# Side-chain swaps in a minibinder for a Nocardioides DUF4439 protein

The target is a DUF4439 domain-containing protein from Nocardioides.

Target sequence: MSTSDEPLQTALAAEHAAVYLYAILGGRTSRTTAPALYADLRRAYESHRASRDQLQSLIADAGQQPVGPEPAYATPHGIDATEGIRRAALALERSCVETYAWLVSATDDAQRSWAINALRSGAVRELGFRGTPETFPGIHELADHS

Starting binder: DDEEFEYLIREGRRFLRRLLRAMYPGKSDEEIEELVDEFMRKYAKRFEELRKRGGSYEEFFRLFLRLFAEFISQ

Predicted complex (target, then binder):
């Protein structure tokens, strides 16, 4: 069994992919015609860069060499339209939330506390890209009880 | 209202299952459901208090996250 698979390295690899992808999604999004989405993508990009930098620091402090990014990553389909861009960001944040949930179980003390905060931040971003389910208005309209 | 609250709880439980499965890939579905039930029993009053205040979907979701962090820190 591998003794070189540091849990932080797994999370770092995921952050490298996220930073790469958010750069693409941001570049595909018009600040003029989709300003709210652009702002959300920019904030997510900055958050993932910060997490990447922190993971690199934690790994280096432990005496390990932080893994580098891959040369390229697969580009999601359908990112010519804002709905596709939003779906790609949502899928990414769902994956990141699961990675950080796992990281929590694989860490302790300060690293665990940090991972819990990263998980919460990712879950908030996931909610932001998913949006309030339209079924809330539909359920409210059908129920008409509030 | 009761239907909206039941929907919010159902959505919160689904999200919680996803997190717990990611945390504990070796646990069975039954074991995960037991943890979800334990969480809900422990924090039921907190959710009811938010319901009484008329908390939004976002407030409810953020409460789930905060309580999840408390739950796994024990």
């Amino acid at each position: 069994m591998s003794t070189s698979d540091e849990p932080l390295q797994t999370a770092l690899a995921a952050e490298h992919a996220a930073v790469y992808l958010y750069a693409i999604l941001g570049g595909r999004t018009s600040r003029t015609t989709a300003p709210a989405l652009y702002a959300d993508l920019r904030r997510a990009y900055e958050s993932h860069r910060a997490s990447r930098d922190q993971l690199q620091s934690l790994i280096a402090d432990a005496g390990q060499q932080p893994v580098g990014p891959e040369p390229a990553y697969a580009t999601p389909h359908g990112i010519d339209a804002t709905e596709g861009i939003r779906r790609a960001a949502l899928a990414l944040e769902r994956s990141c939330v699961e990675t950080y949930a796992w990281l929590v179980s694989a860490t302790d003390d300060a690293q665990r506390s940090w991972a819990i905060n990263a998980l919460r931040s990712g879950a908030v971003r996931e909610l932001g890209f998913r949006g309030t389910p339209e079924t809330f208005p539909g359920i409210h309209e059908l129920a008409d009880h509030s | 209202d009761d239907e909206e609250f039941e929907y919010l709880i159902r959505e919160g439980r689904r999200f919680l299952r996803r997190l717990l499965r990611a945390m504990y890939p070796g646990k069975s579905d039954e074991e995960i459901e037991e943890l979800v039930d334990e969480f809900m029993r422990k924090y039921a009053k907190r959710f009811e208090e938010l319901r009484k205040r008329g908390g939004s979907y976002e407030e409810f979701f953020r409460l789930f996250l905060r309580l999840f962090a408390e739950f796994i820190s024990q």

All structures and binding effects here are computational predictions, with no experimental measurement behind them.

## Glutamate in place of Arg10

Arg10, on the binder's helix 1, has no steady contact with the target. Reversing its charge is predicted to be tolerated, and the starting design remains the current lead. The glutamate also lacks a steady partner, which probably explains the indifference.

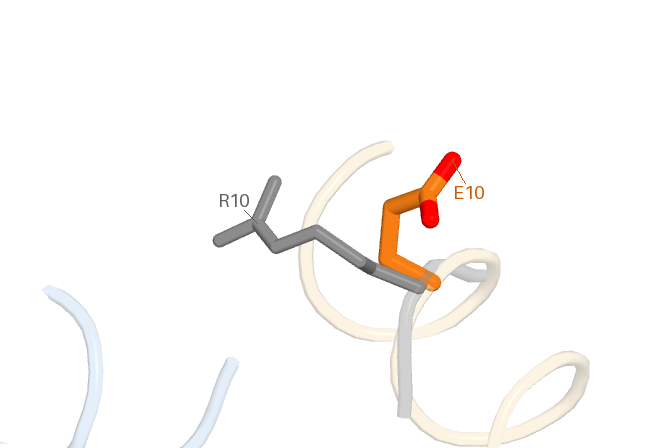
Glutamate in place of Arg10, with the old side chain gray and the new one orange; target residues, blue in these close-ups, are too distant to appear. Throughout, dashed lines are the polar contacts of just the one model drawn; only those that persist from model to model count as bonds in the text.

## Isoleucine in place of Leu19

Leu19, also on helix 1, only grazes target Val97, Ala101 and Leu119. Predicted affinity holds level, so leucine stays. Isoleucine rests against Val97 while binder Met23 loses its packing on target Ser105, perhaps an even trade.

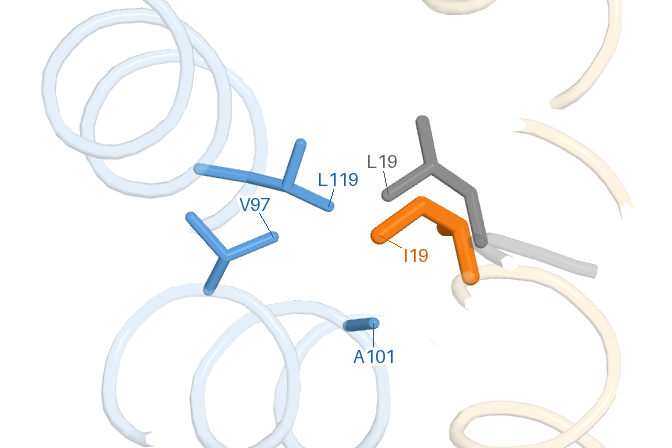
Isoleucine in place of Leu19, with target Val97, Ala101 and Leu119.

## Glycine in place of Ala22, methionine in place of Glu58, phenylalanine in place of Leu65

Binder Ala22 lies against target Glu98, while Glu58 and Leu65, on helix 3, meet target Leu127 and Ala123 respectively. Predicted binding is much weaker, and the variant is dropped.

The binder shifts: Met58 meets target Val124, Phe65 reaches target Arg120, and binder Arg18 loses its salt bridge to Glu98. Glycine may loosen helix 1, or the phenyl ring may displace helix 3.

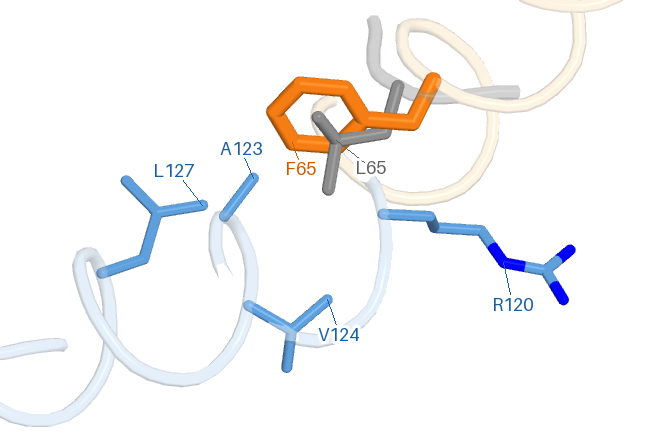
Phenylalanine in place of Leu65, with target Arg120, Ala123, Val124 and Leu127.

## Phenylalanine in place of Leu19, asparagine in place of Ala22, tyrosine in place of Ser73

Binder Leu19 brushes the target's Val97 patch, Ala22 touches target Glu98, and Ser73 skims target Ile116. By the model, this variant is far less likely to bind, and it is set aside. It has no reliable placement on the target, so crowding by the added rings is only a guess.

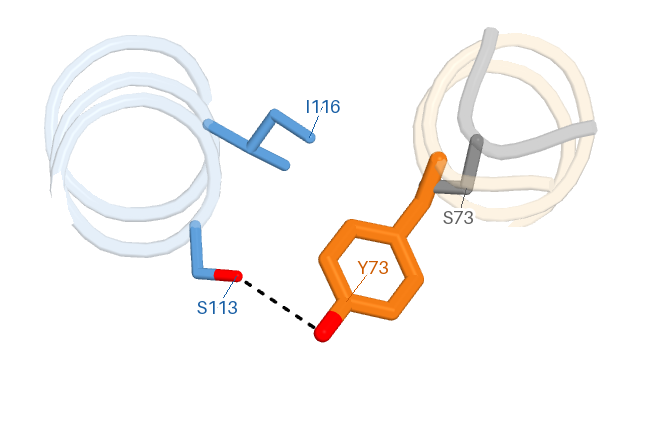
Tyrosine in place of Ser73, with target Ser113 and Ile116.

## Lysine in place of Ala22, aspartate in place of Arg66, leucine in place of Ile72

Binder Ala22 sits against target Glu98, and Arg66 hardly reaches target Arg120. Ile72 leans on target Ile116 and makes a backbone hydrogen bond with target Arg112. The modelled interface improves, and this variant becomes the current lead.

Lys22 forms a salt bridge with Glu98, and Asp66 forms one with Arg120. Leu72 preserves the isoleucine's contacts, and binder Leu19 settles closer to the target. Matching opposite charges is a plausible reason, though no single swap can claim the gain.

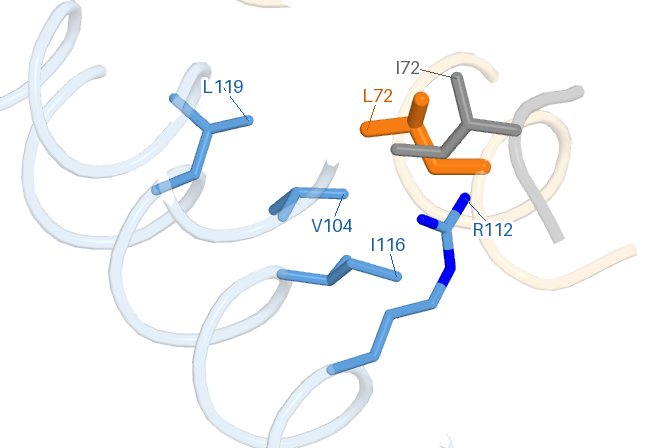
Leucine in place of Ile72, with target Val104, Arg112, Ile116 and Leu119.

## Lysine in place of Arg14

Arg14, on binder helix 1, makes no lasting target contact. Predicted binding is essentially unchanged, and arginine is retained. Lysine keeps the charge and likewise engages nothing, so the interface probably has little to respond to.

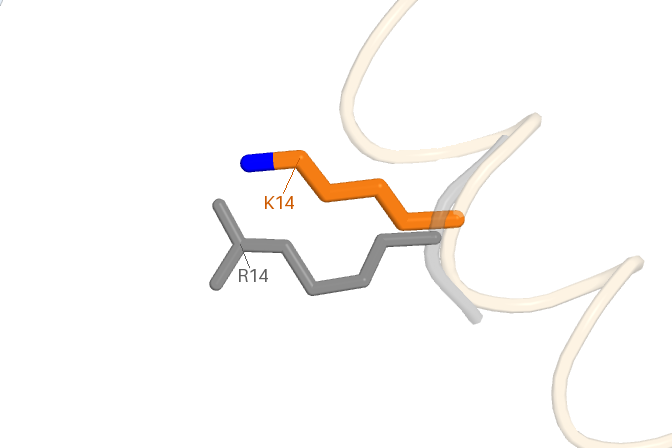
Lysine in place of Arg14, with no target residue near enough to draw.

## Glutamine in place of Tyr57, glutamine in place of Leu65, tryptophan in place of Leu72

All three positions line helix 3. Binder Tyr57 lies on target Leu127, Thr132 and Pro133 and hydrogen-bonds to target Arg130. Leu65 covers target Ala123 and Val124, and Leu72 meets target Ile116 and Arg112.

The combination is predicted to be severely damaging and is discarded. The model finds no convincing complex. Polar glutamines may cover these largely hydrophobic surfaces poorly, and tryptophan may be too large.

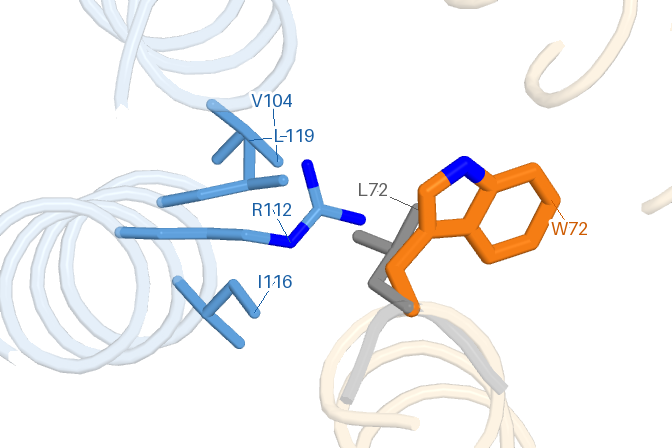
Tryptophan in place of Leu72, laid onto the earlier design's pose, with target Val104, Arg112, Ile116 and Leu119.

## Leucine in place of Glu4, isoleucine in place of Tyr57, tyrosine in place of Arg62

Binder Glu4 touches target Ile139, Tyr57 spans target Leu127 to Pro133, and Arg62 sits near the like charge of target Arg120. Predicted affinity falls, so the current lead stands.

Tyr62 gains packing on target Val124, but Leu4 scarcely reaches Ile139 and Ile57 has no steady contact. Losing the reach and hydroxyl of Tyr57 is a likely contributor.

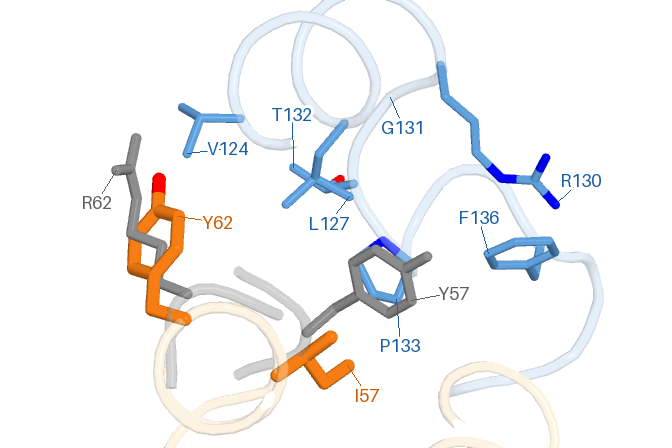
Isoleucine in place of Tyr57 and tyrosine in place of Arg62, with target residues including Val124, Leu127, Arg130 and Pro133.

## Isoleucine in place of Arg18

Arg18, on binder helix 1, forms salt bridges with target Glu98 and Glu126, despite the nearby positive charge of target Arg94. The modelled interface deteriorates sharply, and arginine stays.

Isoleucine still touches Glu98 but cannot pair with either acid. The binder shifts, and its Tyr57 loses the hydrogen bond to target Arg130. Because this swap comes alone, it is good evidence that Arg18 anchors the modelled pose.

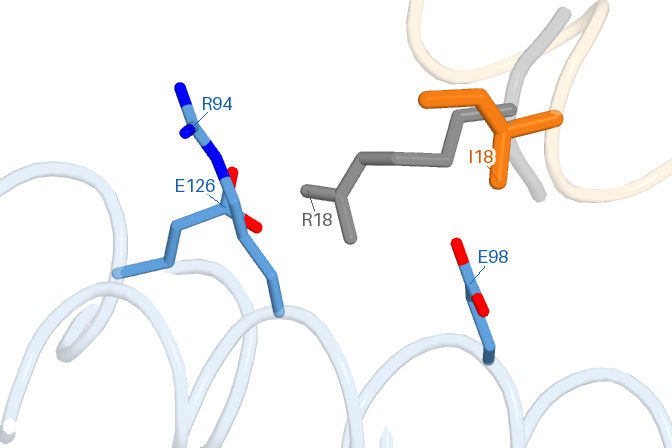
Isoleucine in place of Arg18, with target Arg94, Glu98 and Glu126.

## Lysine in place of Arg18, alanine in place of Lys22, arginine in place of Asp66

Binder Arg18 pairs with target Glu98 and Glu126, Lys22 with Glu98, and Asp66 with target Arg120. Predicted affinity falls steeply, and none of the swaps is kept.

Lys18 holds only Glu126, leaving Glu98 without a salt bridge, and Arg66 finds no steady partner. Lysine's compact amino group may be unable to span two acids as arginine's broad guanidinium does, although the other lost pairs could also matter.

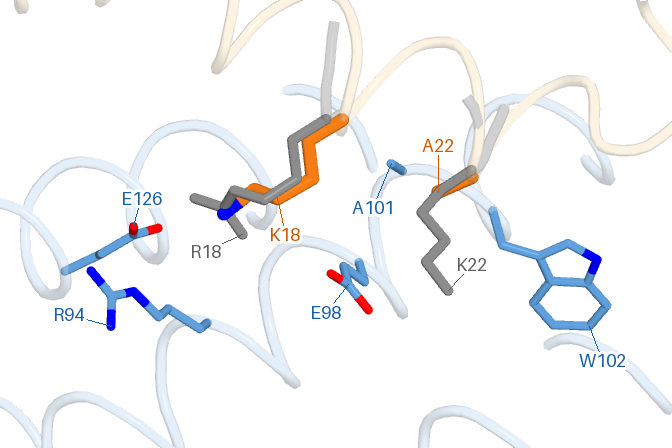
Lysine in place of Arg18 and alanine in place of Lys22, with target residues including Glu98 and Glu126.

## Threonine in place of Glu4, arginine in place of Met23, glutamate in place of Asp66

Binder Glu4 contacts target Ile139, and Asp66 pairs with target Arg120. Met23 nestles against target Ala101 and Ser105, with a backbone hydrogen bond to the serine. Predicted binding is far weaker, leaving the current lead unchanged.

The binder docks differently, with Arg23 on target Trp102, Thr4 disengaged and Glu66 without a salt bridge. A charged group may be unwelcome in methionine's uncharged niche.

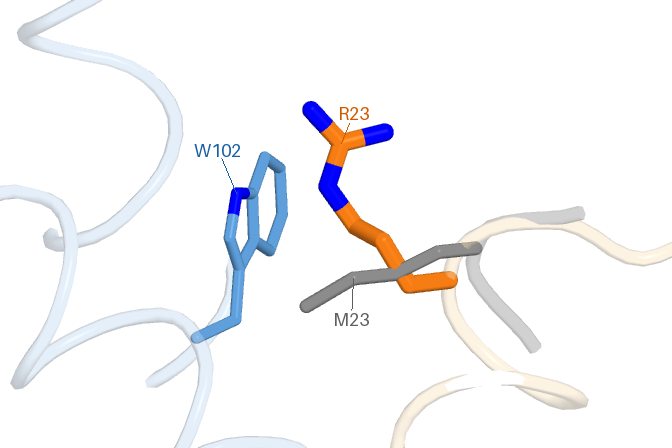
Arginine in place of Met23, with target Trp102 and the old binder laid onto the new pose.

## Aspartate in place of Glu3, phenylalanine in place of Arg18, lysine in place of Met23

Binder Glu3 has no regular partner, whereas Arg18 bridges target Glu98 and Glu126 and Met23 lies on target Ala101 and Ser105. The model rates this variant much less likely to bind, and it goes no further. No dependable pose emerges. Losing Arg18 could suffice to explain this, and a charge at position 23 may add to it.

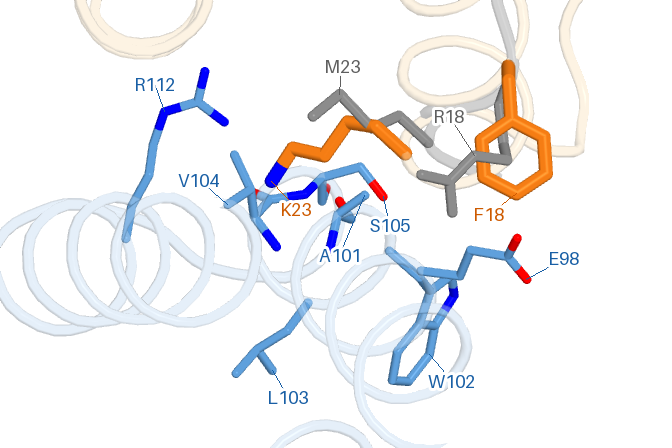
Phenylalanine in place of Arg18 and lysine in place of Met23, laid onto the earlier design's pose, with target residues including Glu98, Ala101 and Ser105.

## Valine in place of Leu19

In the current lead, binder Leu19 packs against target Val97, Ala101 and Leu119. The swap is predicted to be advantageous, and valine is carried forward. The smaller side chain only brushes those residues, so the contacts do not explain the gain. It may leave its neighbours more room to settle.

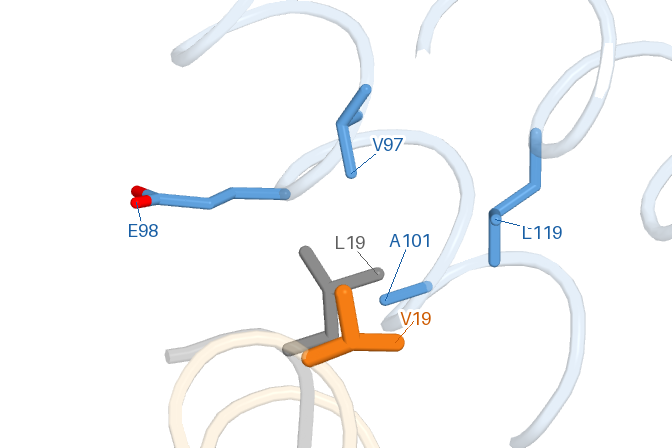
Valine in place of Leu19, with target Val97, Glu98, Ala101 and Leu119.

## Alanine in place of Lys22, lysine in place of Arg62, threonine in place of Ala69

Binder Lys22 pairs with target Glu98. On helix 3, Arg62 skims target Val124, and Ala69 skims target Ile116 and Arg120. The swaps are predicted to be tolerated, but bring no clear gain and are not adopted.

Ala22 gives up the salt bridge, Lys62 grazes Arg120, and Thr69 packs against Ile116. Either the Lys22 bridge is dispensable or the other swaps compensate.

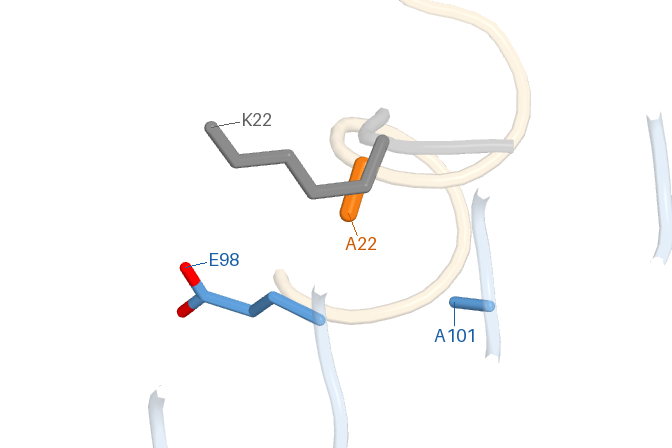
Alanine in place of Lys22, with target Glu98 and Ala101.

## Leucine in place of Val19, aspartate in place of Tyr57, threonine in place of Ser73

Binder Val19 lightly touches the target's Val97 patch, and Ser73 grazes target Ile116. Tyr57 lies across target Leu127, Pro133 and Phe136 and hydrogen-bonds to target Arg130. The modelled interface deteriorates, and the variant is passed over.

Leu19 packs more closely and Thr73 changes little, while Asp57 retains only Phe136 and forms no salt bridge with Arg130. Both losing the ring and undoing the valine swap probably contribute.

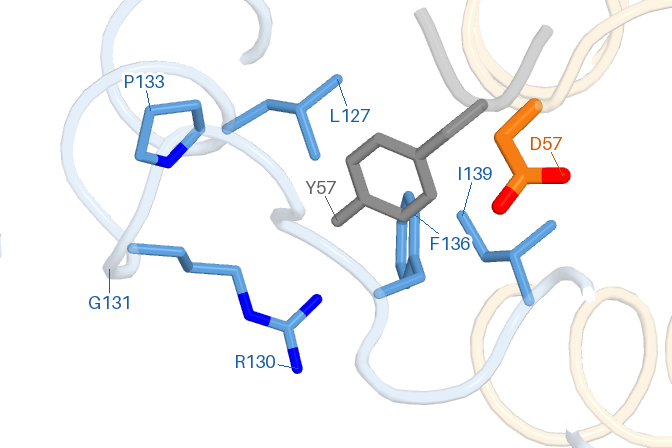
Aspartate in place of Tyr57, with target residues including Leu127, Arg130, Pro133 and Phe136.

## Alanine in place of Lys22, phenylalanine in place of Ala69, aspartate in place of Ser73

Binder Lys22 bridges to target Glu98, while Ala69 and Ser73 sit at the edge of target Ile116. Predicted binding is weaker, so the current lead is kept.

The Lys22 bridge disappears and Asp73 stays peripheral. Phe69 presses against target Ile116, Leu119 and Arg120, but binder Leu72 loses Ile116, suggesting that the ring displaces its neighbour.

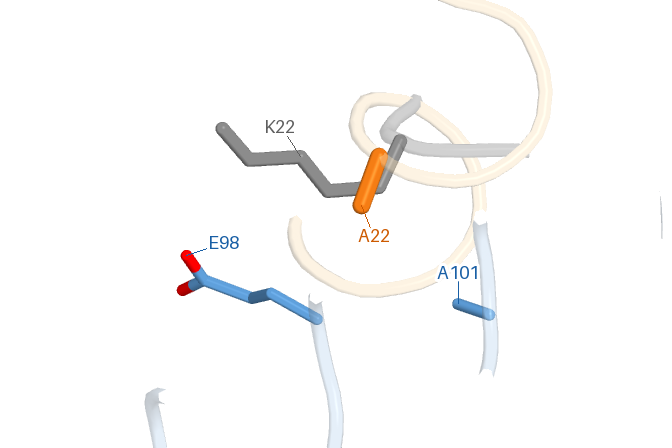
Alanine in place of Lys22, with target Glu98 and Ala101.

## Alanine in place of Arg18, tryptophan in place of Phe61, methionine in place of Ala69

Binder Arg18 bridges target Glu98 and Glu126 and hydrogen-bonds to the backbone of target Arg94. Phe61 rests on target Leu127, and Ala69 just reaches target Ile116 and Arg120. These swaps are predicted to be highly damaging and are rejected.

Ala18 loses all of arginine's polar links, the likeliest cause. Trp61 keeps Leu127, while Met69 packs more widely and binder Leu72 again loses Ile116.

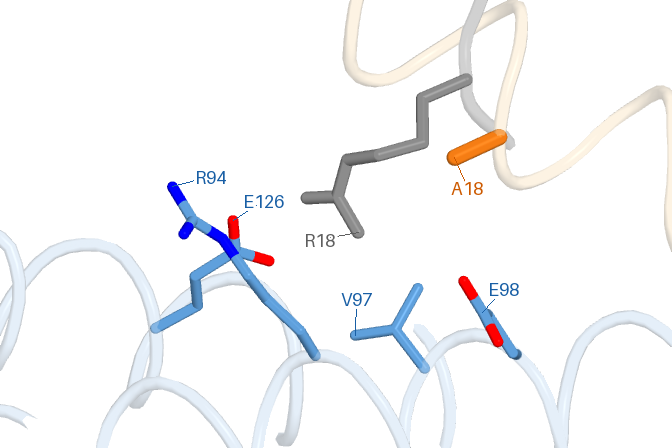
Alanine in place of Arg18, with target Arg94, Val97, Glu98 and Glu126.

## The resulting design

The best design overall has valine in place of Leu19, lysine in place of Ala22, aspartate in place of Arg66 and leucine in place of Ile72. Its interface is modelled with confidence, and its predicted binding is stronger than the starting binder's.

Final sequence: DDEEFEYLIREGRRFLRRVLRKMYPGKSDEEIEELVDEFMRKYAKRFEELRKRGGSYEEFFRLFLDLFAEFLSQ

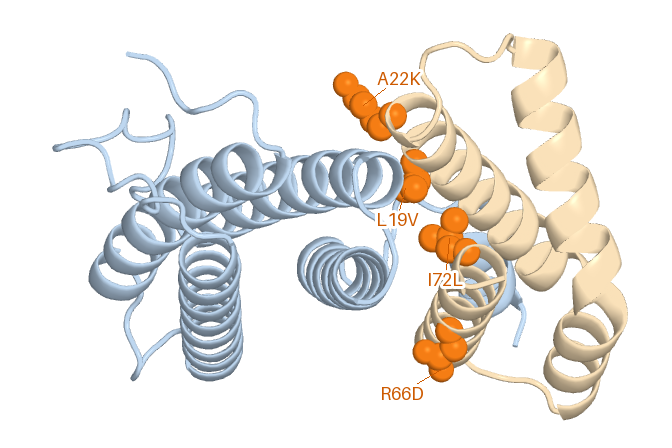
The final complex, with the target pale blue, the binder pale orange and side chains that differ from the start as orange spheres.

## What the predictions favor against this target

On helix 1, the predictions most clearly favor arginine at binder position 18, between target Glu98 and Glu126. They also favor valine over leucine at 19 and, less certainly, uncharged methionine at 23 beside target Ala101 and Ser105. Lys22 offers Glu98 a second partner but appears optional.

On helix 3, the evidence comes from combined swaps. It supports tyrosine at 57 near target Pro133 and Arg130, and aspartate at 66 opposite target Arg120. Hydrophobic Phe61, Leu65 and Leu72 cover target Leu127, Ala123 and Val124, and Ile116 respectively.

The predictions argue against replacing Arg18 or Tyr57, placing a positive charge at 23 or 66, making 65 polar, and adding much bulk at 19, 65, 69 or 72.